The starting design is a 90-residue minibinder set against a largely helical patch on its target, 4-hydroxy-4-methyl-2-oxoglutarate aldolase from Gammaproteobacteria.

Target: MNTPDISDHYPNLPYLNGFISYGQIHRLAGELQTVYCPDDNSKVKSLLQSNGTGKVLFIDGQASNKVALLGDILATKAIKNNWLGIIVNGCVRDVEILRELPLCIFALGACPKKSSKKDRGEVGIPLKIQGININNGYWAYGDLNGILISKNELSF

Starting design: MRRRLRGKLSMMAMMLLIDIDDAVDSIETKSKKDYKRAKRLYKALRRAKTARQFIRRARAVAKVLKKFGHAEFIEMTDELEKEYKKAGLN

In silico complex, binder last:
Amino acid sequence: MNTPDISDHYPNLPYLNGFISYGQIHRLAGELQTVYCPDDNSKVKSLLQSNGTGKVLFIDGQASNKVALLGDILATKAIKNNWLGIIVNGCVRDVEILRELPLCIFALGACPKKSSKKDRGEVGIPLKIQGININNGYWAYGDLNGILISKNELSF
Amino acid sequence: MRRRLRGKLSMMAMMLLIDIDDAVDSIETKSKKDYKRAKRLYKALRRAKTARQFIRRARAVAKVLKKFGHAEFIEMTDELEKEYKKAGLN
């Protein structure tokens, strides 16, 4: 069931727009692990090095286009550690490599500049993205149409 | 077909890179001297432009890591070199 069909069944679900698919896989569905990243992806690295089975990483870079929060090395770690996908409210880099990876990666754009590595950011805090509250443990359903957010796993 | 084979070899190299990155990070608390040396060698490995450079530089960092119980990287590098030779890559 694609996101338009889900939206028709659950018409009050909040949604996110403007995300572009960078990975080879264009669809994700899973429980969110959230992380707040103020132009610093240190916490992304530590999370993607851990077991991601059943999880989608939601990276809140505050829609910044100043740095990339995800590149080829971290995306490859996500694959190794069984992450279902990655959503970046911000930018990625190494897009030529990312598009060959068997992973769903959504982001707002590309940026060649790497982020700071000063251990900034916070794991698992509540986020506010495009006016929508997104908590750790919520669910995302994403494809080329957009990303739907739900407090709980949806039933179909 | 050649694109599919190149993609598999790129994934093997990427897997070696991420495993080495993790292992280099793990030795910082054990030896600052060896950690600094491994980080420098890893940066050079990331900048390799040919299969031959990649293999040579992967061995260099693997030798440092072997001192800390990471003998697997010598074997992984040897396997990747074998695959590069099968594919005619240098």
């Amino acid at each position: 069931m694609n996101t338009p069909d889900i939206s028709d069944h659950y018409p009050n679900l909040p949604y996110l727009n403007g995300f572009i698919s960078y990975g080879q896989i264009h669809r994700l569905a899973g429980e969110l692990q959230t992380v707040y990243c103020p132009d610093d992806n240190s916490k992304v690295k530590s999370l993607l090095q851990s077991n991601g089975t059943g999880k989608v990483l939601f990276i809140d870079g505050q829609a910044s286009n100043k740095v990339a929060l995800l590149g080829d090395i971290l995306a490859t770690k996500a694959i190794k550690n069984n992450w279902l996908g990655i959503i970046v409210n911000g930018c990625v880099r190494d897009v030529e490599i990312l598009r060959e990876l068997p992973l769903c990666i959504f982001a707002l754009g590309a940026c060649p500049k790497k982020s700071s590595k000063k251990d900034r950011g916070e794991v698992g805090i509540p986020l506010k993205i495009q006016g929508i509250n997104i908590n750790n443990g919520y669910w995302a359903y994403g494809d080329l149409n957009g990303i739907l957010i739900s407090k709980n796993e949806l039933s179909f | 077909m050649r694109r599919r084979l190149r993609g598999k070899l790129s994934m093997m190299a990427m897997m070696l890179l991420i495993d080495i990155d993790d292992a280099v990070d793990s030795i910082e608390t054990k030896s600052k001297k060896d950690y600094k040396r491994a980080k420098r060698l890893y940066k050079a490995l990331r900048r390799a432009k040919t299969a031959r450079q990649f293999i040579r530089r992967a061995r260099a960092v693997a030798k440092v890591l072997k001192k800390f119980g990471h003998a697997e990287f010598i074997e992984m590098t040897d396997e990747l070199e074998k695959e590069y030779k099968k594919a005619g890559l240098n």

The binder's first helix lays Met14, Met15, Leu17 and Ile18 across the target's Ile73 and Thr76. Its Asp19, Asp21, Asp22 and Asp25 face the target's Lys45, Lys77 and Lys80. From the second helix, Arg46 forms a salt bridge with the target's Asp72.

Every structure and binding effect described here is a computational prediction, with no measurement behind it. Each step alters the parent, meaning the best design so far.

## Step 1: I18A

Problem: True or false: with I18A, the binder is predicted to bind less well than the parent.

Solution: False; predicted binding is far better, and this variant becomes the parent. In the first helix, Ile18 lies against the target's Ile73, Thr76, Lys77 and Lys80, whereas alanine rests only on Thr76. The binder's Asp22 loses a hydrogen bond to target Gln49, but Met14 and Met15 now reach target Ile97 and Lys80. A smaller side chain probably lets the helix settle better.

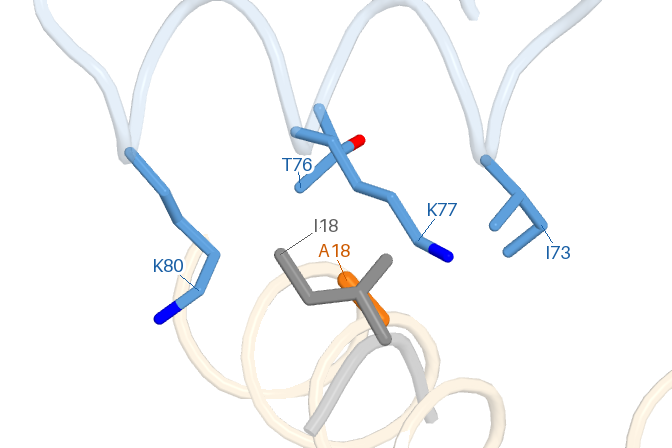
I18A, with the old side chain gray, the new one orange, and the target's Ile73, Thr76, Lys77 and Lys80 blue. In every panel, a dashed line is a polar contact in that particular model; a bond that most other predictions lack is treated as absent in the text.

## Step 2: D21S

Problem: With D21S, is the binder expected to become less sticky toward the target?

Solution: Yes, far less sticky in the prediction. The first helix's Asp21 forms salt bridges with target Lys45 and Lys77, while serine merely grazes target Ile73. Losing the charge between two lysines is the likely cost.

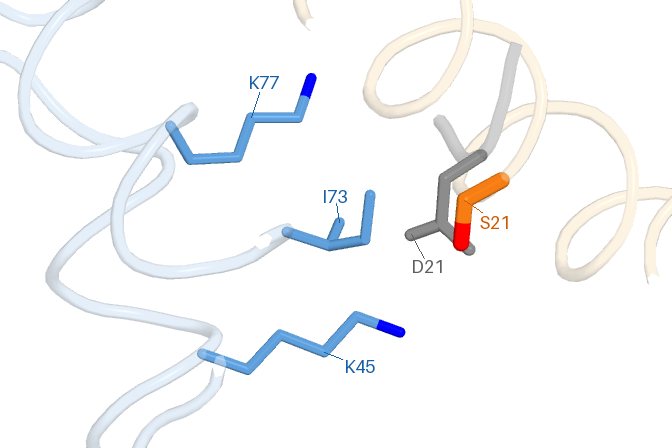
D21S beside the target's Lys45, Ile73 and Lys77.

## Step 3: A18Q

Problem: Is A18Q a predicted improvement over the parent?

Solution: No, it is a large setback. Alanine sits against target Thr76, but the glutamine variant cannot be placed reliably, so its contacts are unknown. Since isoleucine also fares much worse than alanine, space here seems tight.

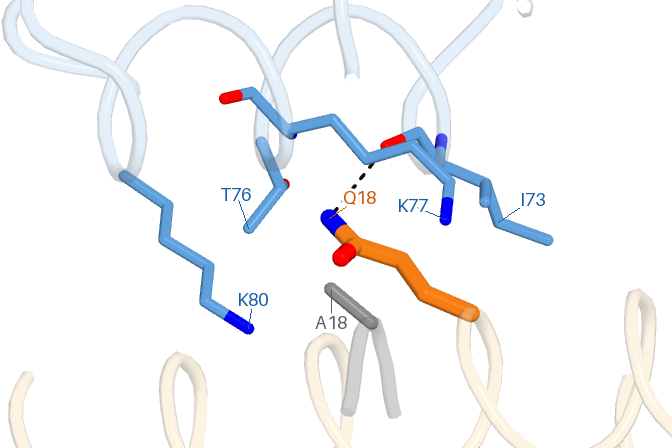
A18Q with the target's Ile73, Thr76, Lys77 and Lys80.

## Step 4: D19E

Problem: Up, down or flat: predicted binding after D19E?

Solution: Flat, so the parent stays. This first-helix position trades its salt bridge with target Lys80 for packing against the same lysine, and the binder's Met11 picks up target Ile79. These changes may offset each other.

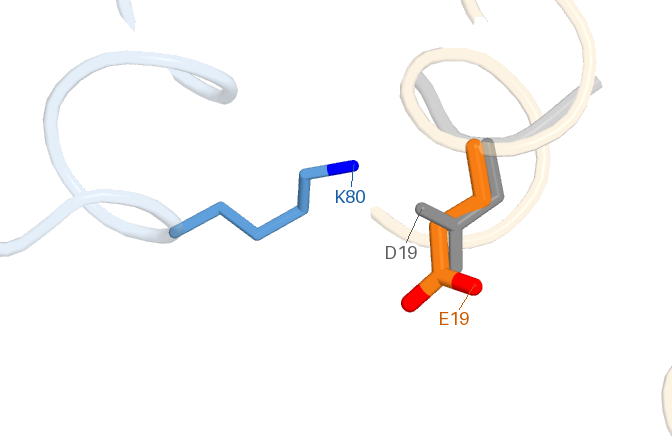
D19E beside the target's Lys80.

## Step 5: M14T

Problem: Does M14T damage the modelled interface?

Solution: Yes, binding is predicted to suffer. Met14 stretches from the first helix to target Asp72, Ile73 and Ile97; threonine keeps only Asp72, and the binder's Arg46 loses its salt bridge. Threonine branches close to the backbone, which may suit this helical site poorly.

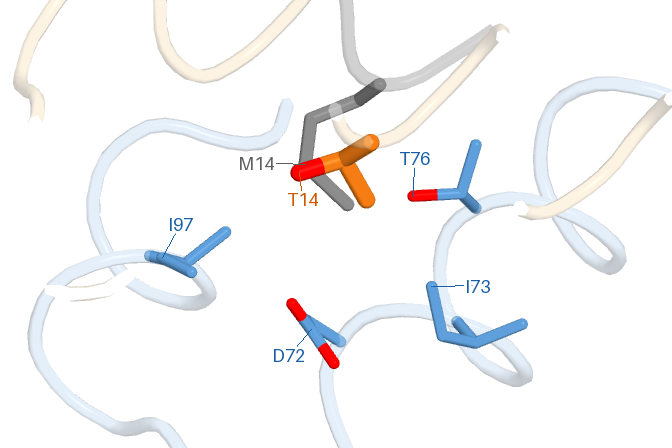
M14T among the target's Asp72, Ile73, Thr76 and Ile97.

## Step 6: R46W

Problem: Suppose we might order R46W. Should we expect better or worse binding than the parent's?

Solution: Worse; predicted binding drops sharply. On the second helix, tryptophan leans on target Ile73 but cannot replace arginine's salt bridge to target Asp72. The binder's Met14 also leaves target Ile97. Aromatic bulk appears a poor substitute for the charge pair.

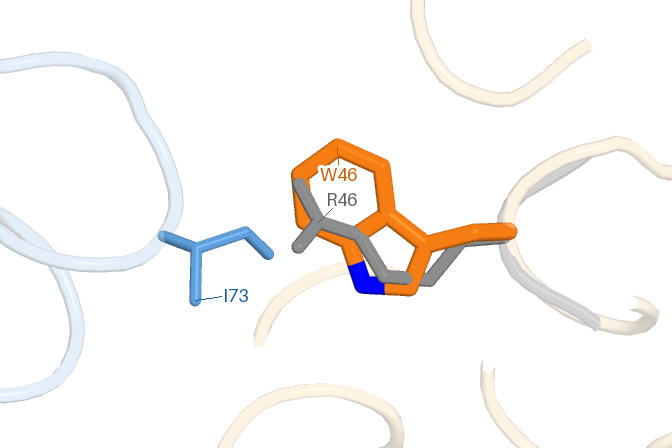
R46W near the target's Ile73, with the old binder laid onto the new pose.

## Step 7: M14N

Problem: True or false: with M14N, predicted binding falls below the parent's.

Solution: False; it is about the same, and the parent stays. Methionine's packing gives way to glancing contacts with target Thr76, Ile97 and Leu101. The contacts do not explain this tolerance, but it suggests that lost packing alone cannot account for threonine's result.

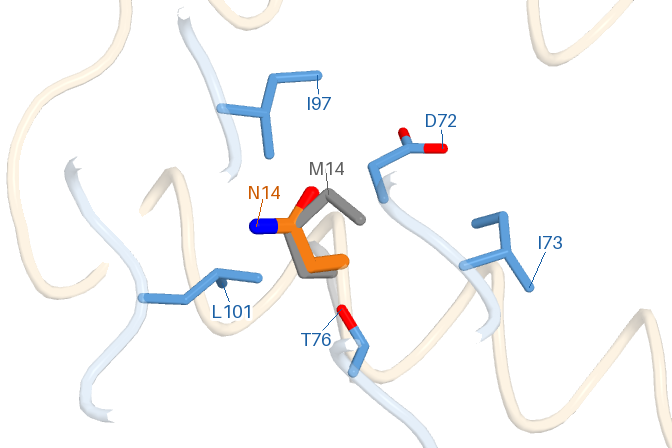
M14N among the target's Asp72, Ile73, Thr76, Ile97 and Leu101.

## Step 8: R2V and D19N

Problem: With R2V and D19N together, is the binder expected to become less sticky?

Solution: No, it is predicted to be stickier, and both swaps carry forward. In the binder's opening loop, Arg2 has no lasting contact, while valine brushes target Ile97. Asn19 replaces the salt bridge to target Lys80 with a hydrogen bond and packing. The binder's Arg6 and Gly7 engage target Glu100, although Asp21 loses its bridge to target Lys45. Neither swap can be credited alone.

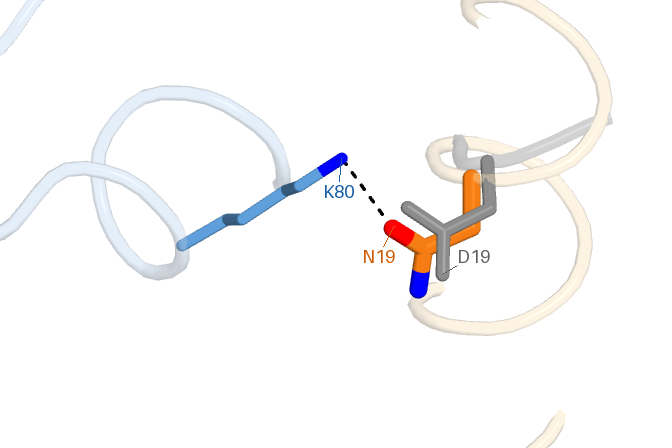
D19N beside the target's Lys80.

## Step 9: N19Y

Problem: Does N19Y improve on the parent's predicted binding?

Solution: No, it is a setback. Tyrosine still lies against target Lys80 but lacks asparagine's hydrogen bond. A new salt bridge from the binder's Arg3 to target Asp94 apparently fails to compensate.

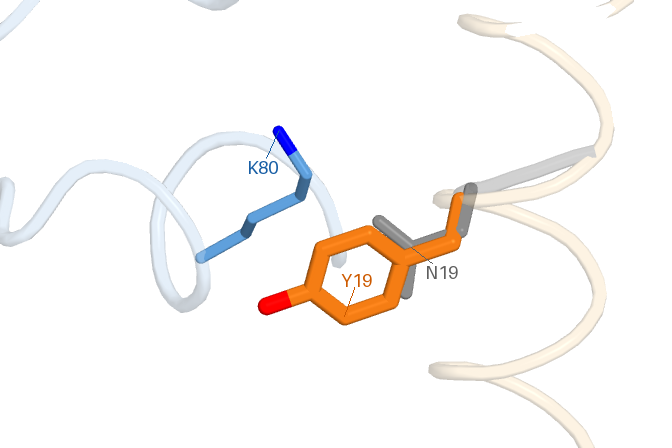
N19Y beside the target's Lys80.

## Step 10: D21L

Problem: Up, down or flat: computed binding after D21L?

Solution: Far down. Asp21 touches target Ile73 and pairs with target Lys77, while the leucine variant yields no trustworthy placement. As with serine, the missing negative charge is a plausible cause.

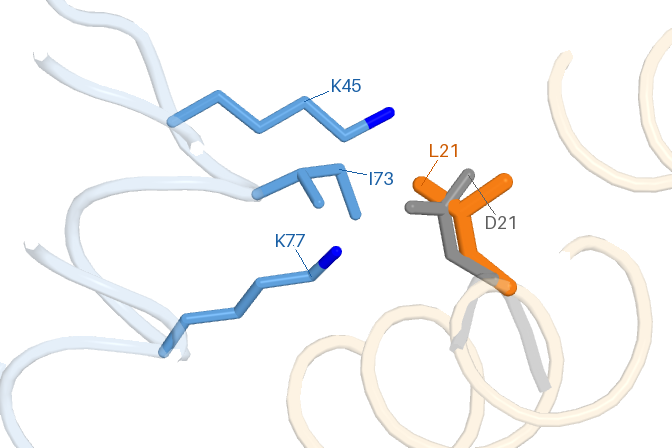
D21L laid onto the earlier design's pose, with the target's Lys45, Ile73 and Lys77.

## Step 11: R3H

Problem: Would R3H harm the modelled interface?

Solution: No, predicted binding holds, and the parent stays. In the opening loop, arginine rests on target Glu96 and Ile97; histidine keeps only Ile97. The Glu96 contact seems dispensable.

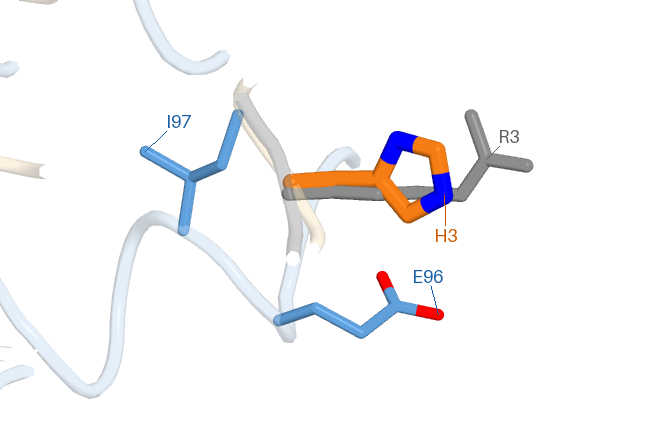
R3H near the target's Glu96 and Ile97.

## Step 12: R46P

Problem: If we order R46P, should we expect better or worse binding?

Solution: Worse; predicted binding drops. Arginine's bridge to target Asp72 and packing against target Ile73 vanish, and proline makes no stable contact. It may also disturb the second helix. New salt bridges elsewhere, including binder Arg3 to Asp72, apparently fall short.

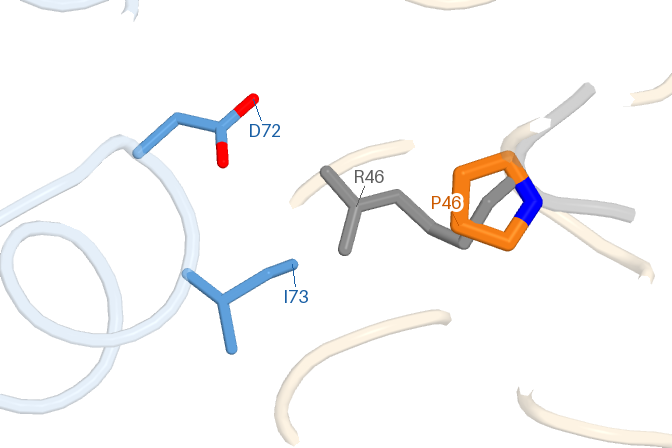
R46P with the target's Asp72 and Ile73.

## Step 13: D22T

Problem: True or false: D22T is predicted to weaken binding relative to the parent.

Solution: True. From the first helix, Asp22 bridges target Lys77 and Lys80, whereas neutral threonine offers only a hydrogen bond to Lys77. Some binder contacts with target Glu100 also disappear, so charge may be only part of the reason.

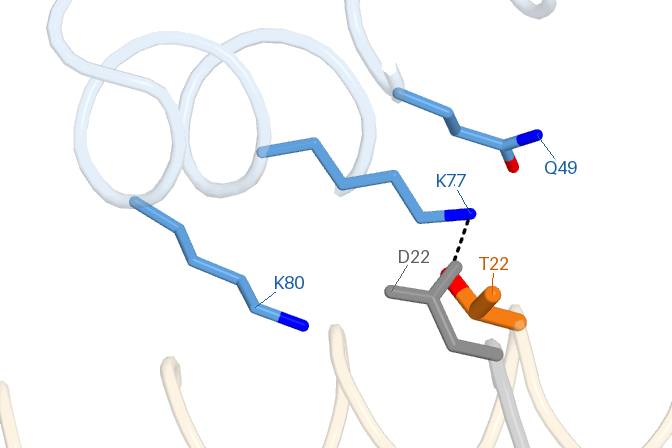
D22T with the target's Gln49, Lys77 and Lys80.

## Step 14: Y42F

Problem: Does Y42F make the modelled binder less sticky?

Solution: No, it is predicted to be about equally sticky, and the parent stays. Either ring only skims target Ile73 from the second helix, so the hydroxyl probably contributes little.

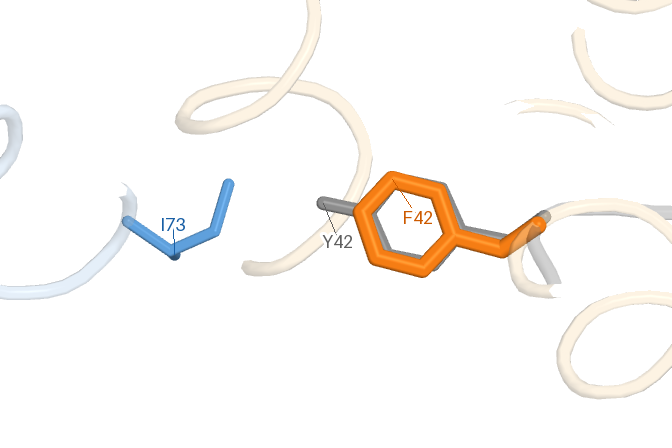
Y42F near the target's Ile73.

## Step 15: S10R

Problem: Is S10R a predicted improvement over the parent?

Solution: No, it is on par and is not kept. In the first helix, serine touches target Glu100; arginine instead hydrogen-bonds to the backbone of target Glu96. The binder's Arg6 and Gly7 let go of Glu100, perhaps cancelling gains such as Met15 reaching target Ile79.

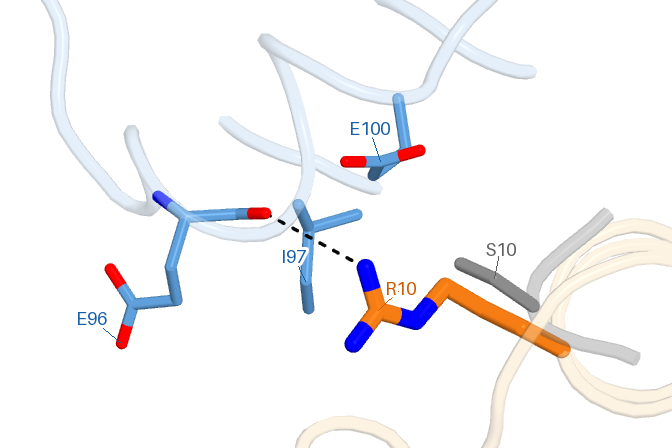
S10R with the target's Glu96, Ile97 and Glu100.

## Step 16: D21E

Problem: Up, down or flat: predicted binding after D21E?

Solution: Down. Glutamate preserves the salt bridge to target Lys77 but loses aspartate's packing against that lysine and target Ile73. The drop is milder than with serine or leucine, suggesting that both charge and length matter.

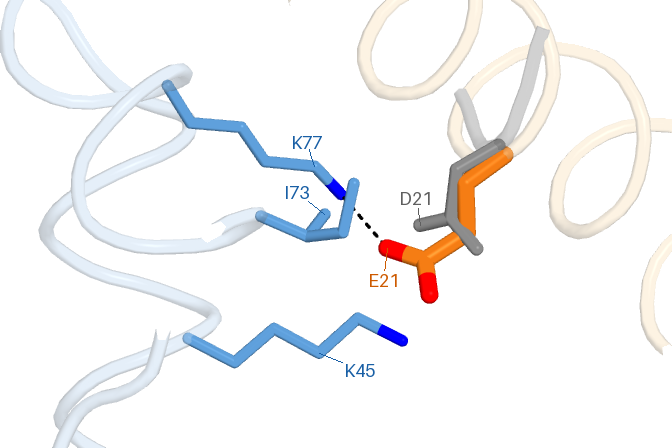
D21E beside the target's Lys45, Ile73 and Lys77.

## Step 17: R6K

Problem: Does R6K damage the modelled interface?

Solution: No, binding is expected to hold, and the parent stays. Lysine loses arginine's packing on target Glu100, but either loop residue forms the salt bridge while lying near the target's like-charged Arg99. Either positive side chain seems to serve.

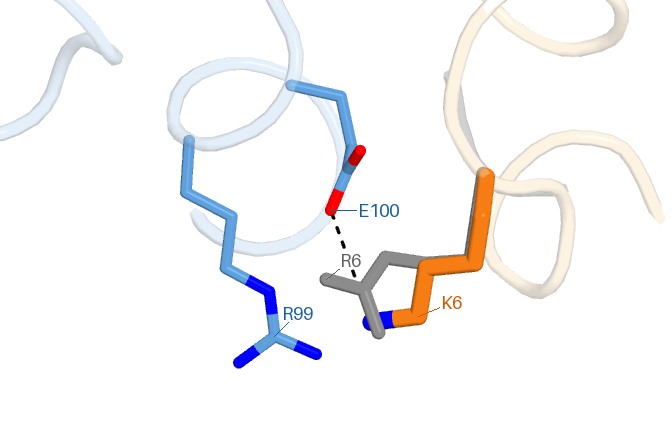
R6K with the target's Arg99 and Glu100.

## Step 18: S10L

Problem: We are weighing an order for S10L. Is it predicted to bind better or worse than the parent?

Solution: Better; predicted binding improves, and the swap is kept. Leucine, like serine, rests against target Glu100. The binder's Met15 takes over target Ile79 from Met11, and Asp21 regains target Lys45, though Gly7 loses its backbone hydrogen bond to Glu100. The contacts give no clear cause; leucine may steady the helix or better cover glutamate's carbon chain.

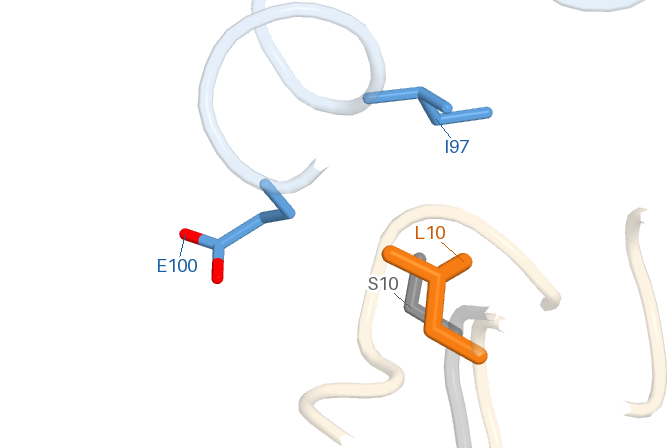
S10L beside the target's Ile97 and Glu100.

## What this target wants

The best design overall carries R2V, S10L, I18A and D19N, and is predicted to bind far better than the start, with a confidently modelled interface.

Final design: MVRRLRGKLLMMAMMLLANIDDAVDSIETKSKKDYKRAKRLYKALRRAKTARQFIRRARAVAKVLKKFGHAEFIEMTDELEKEYKKAGLN

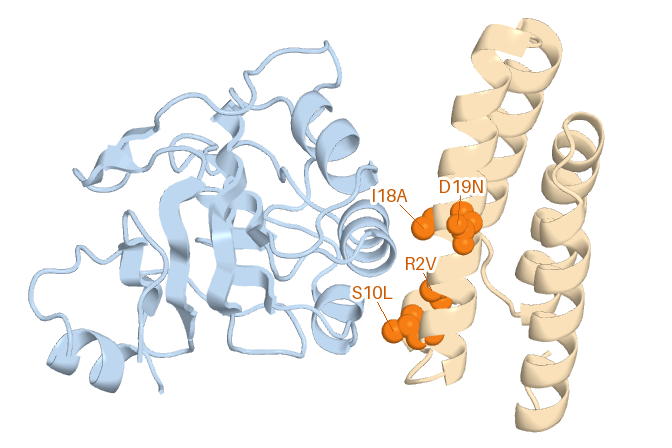
The whole final complex, with the target pale blue, the binder pale orange and the side chains that differ from the start as orange spheres.

The predictions favor a first helix that covers the target's Ile73 and Thr76 with Met14, Met15, Leu17 and a small alanine at position 18. Facing the target's lysines, they favor aspartates at binder positions 21 and 22. Asparagine suits binder position 19, though its benefit is seen only together with Val2. The second helix does best with Arg46 paired to target Asp72. Near target Glu100, leucine is preferred at binder position 10, and either arginine or lysine serves at 6.

On the binder, the predictions argue against bulk at 18, threonine at 14 or 22, tyrosine at 19, a neutral or longer side chain at 21, and tryptophan or proline at 46.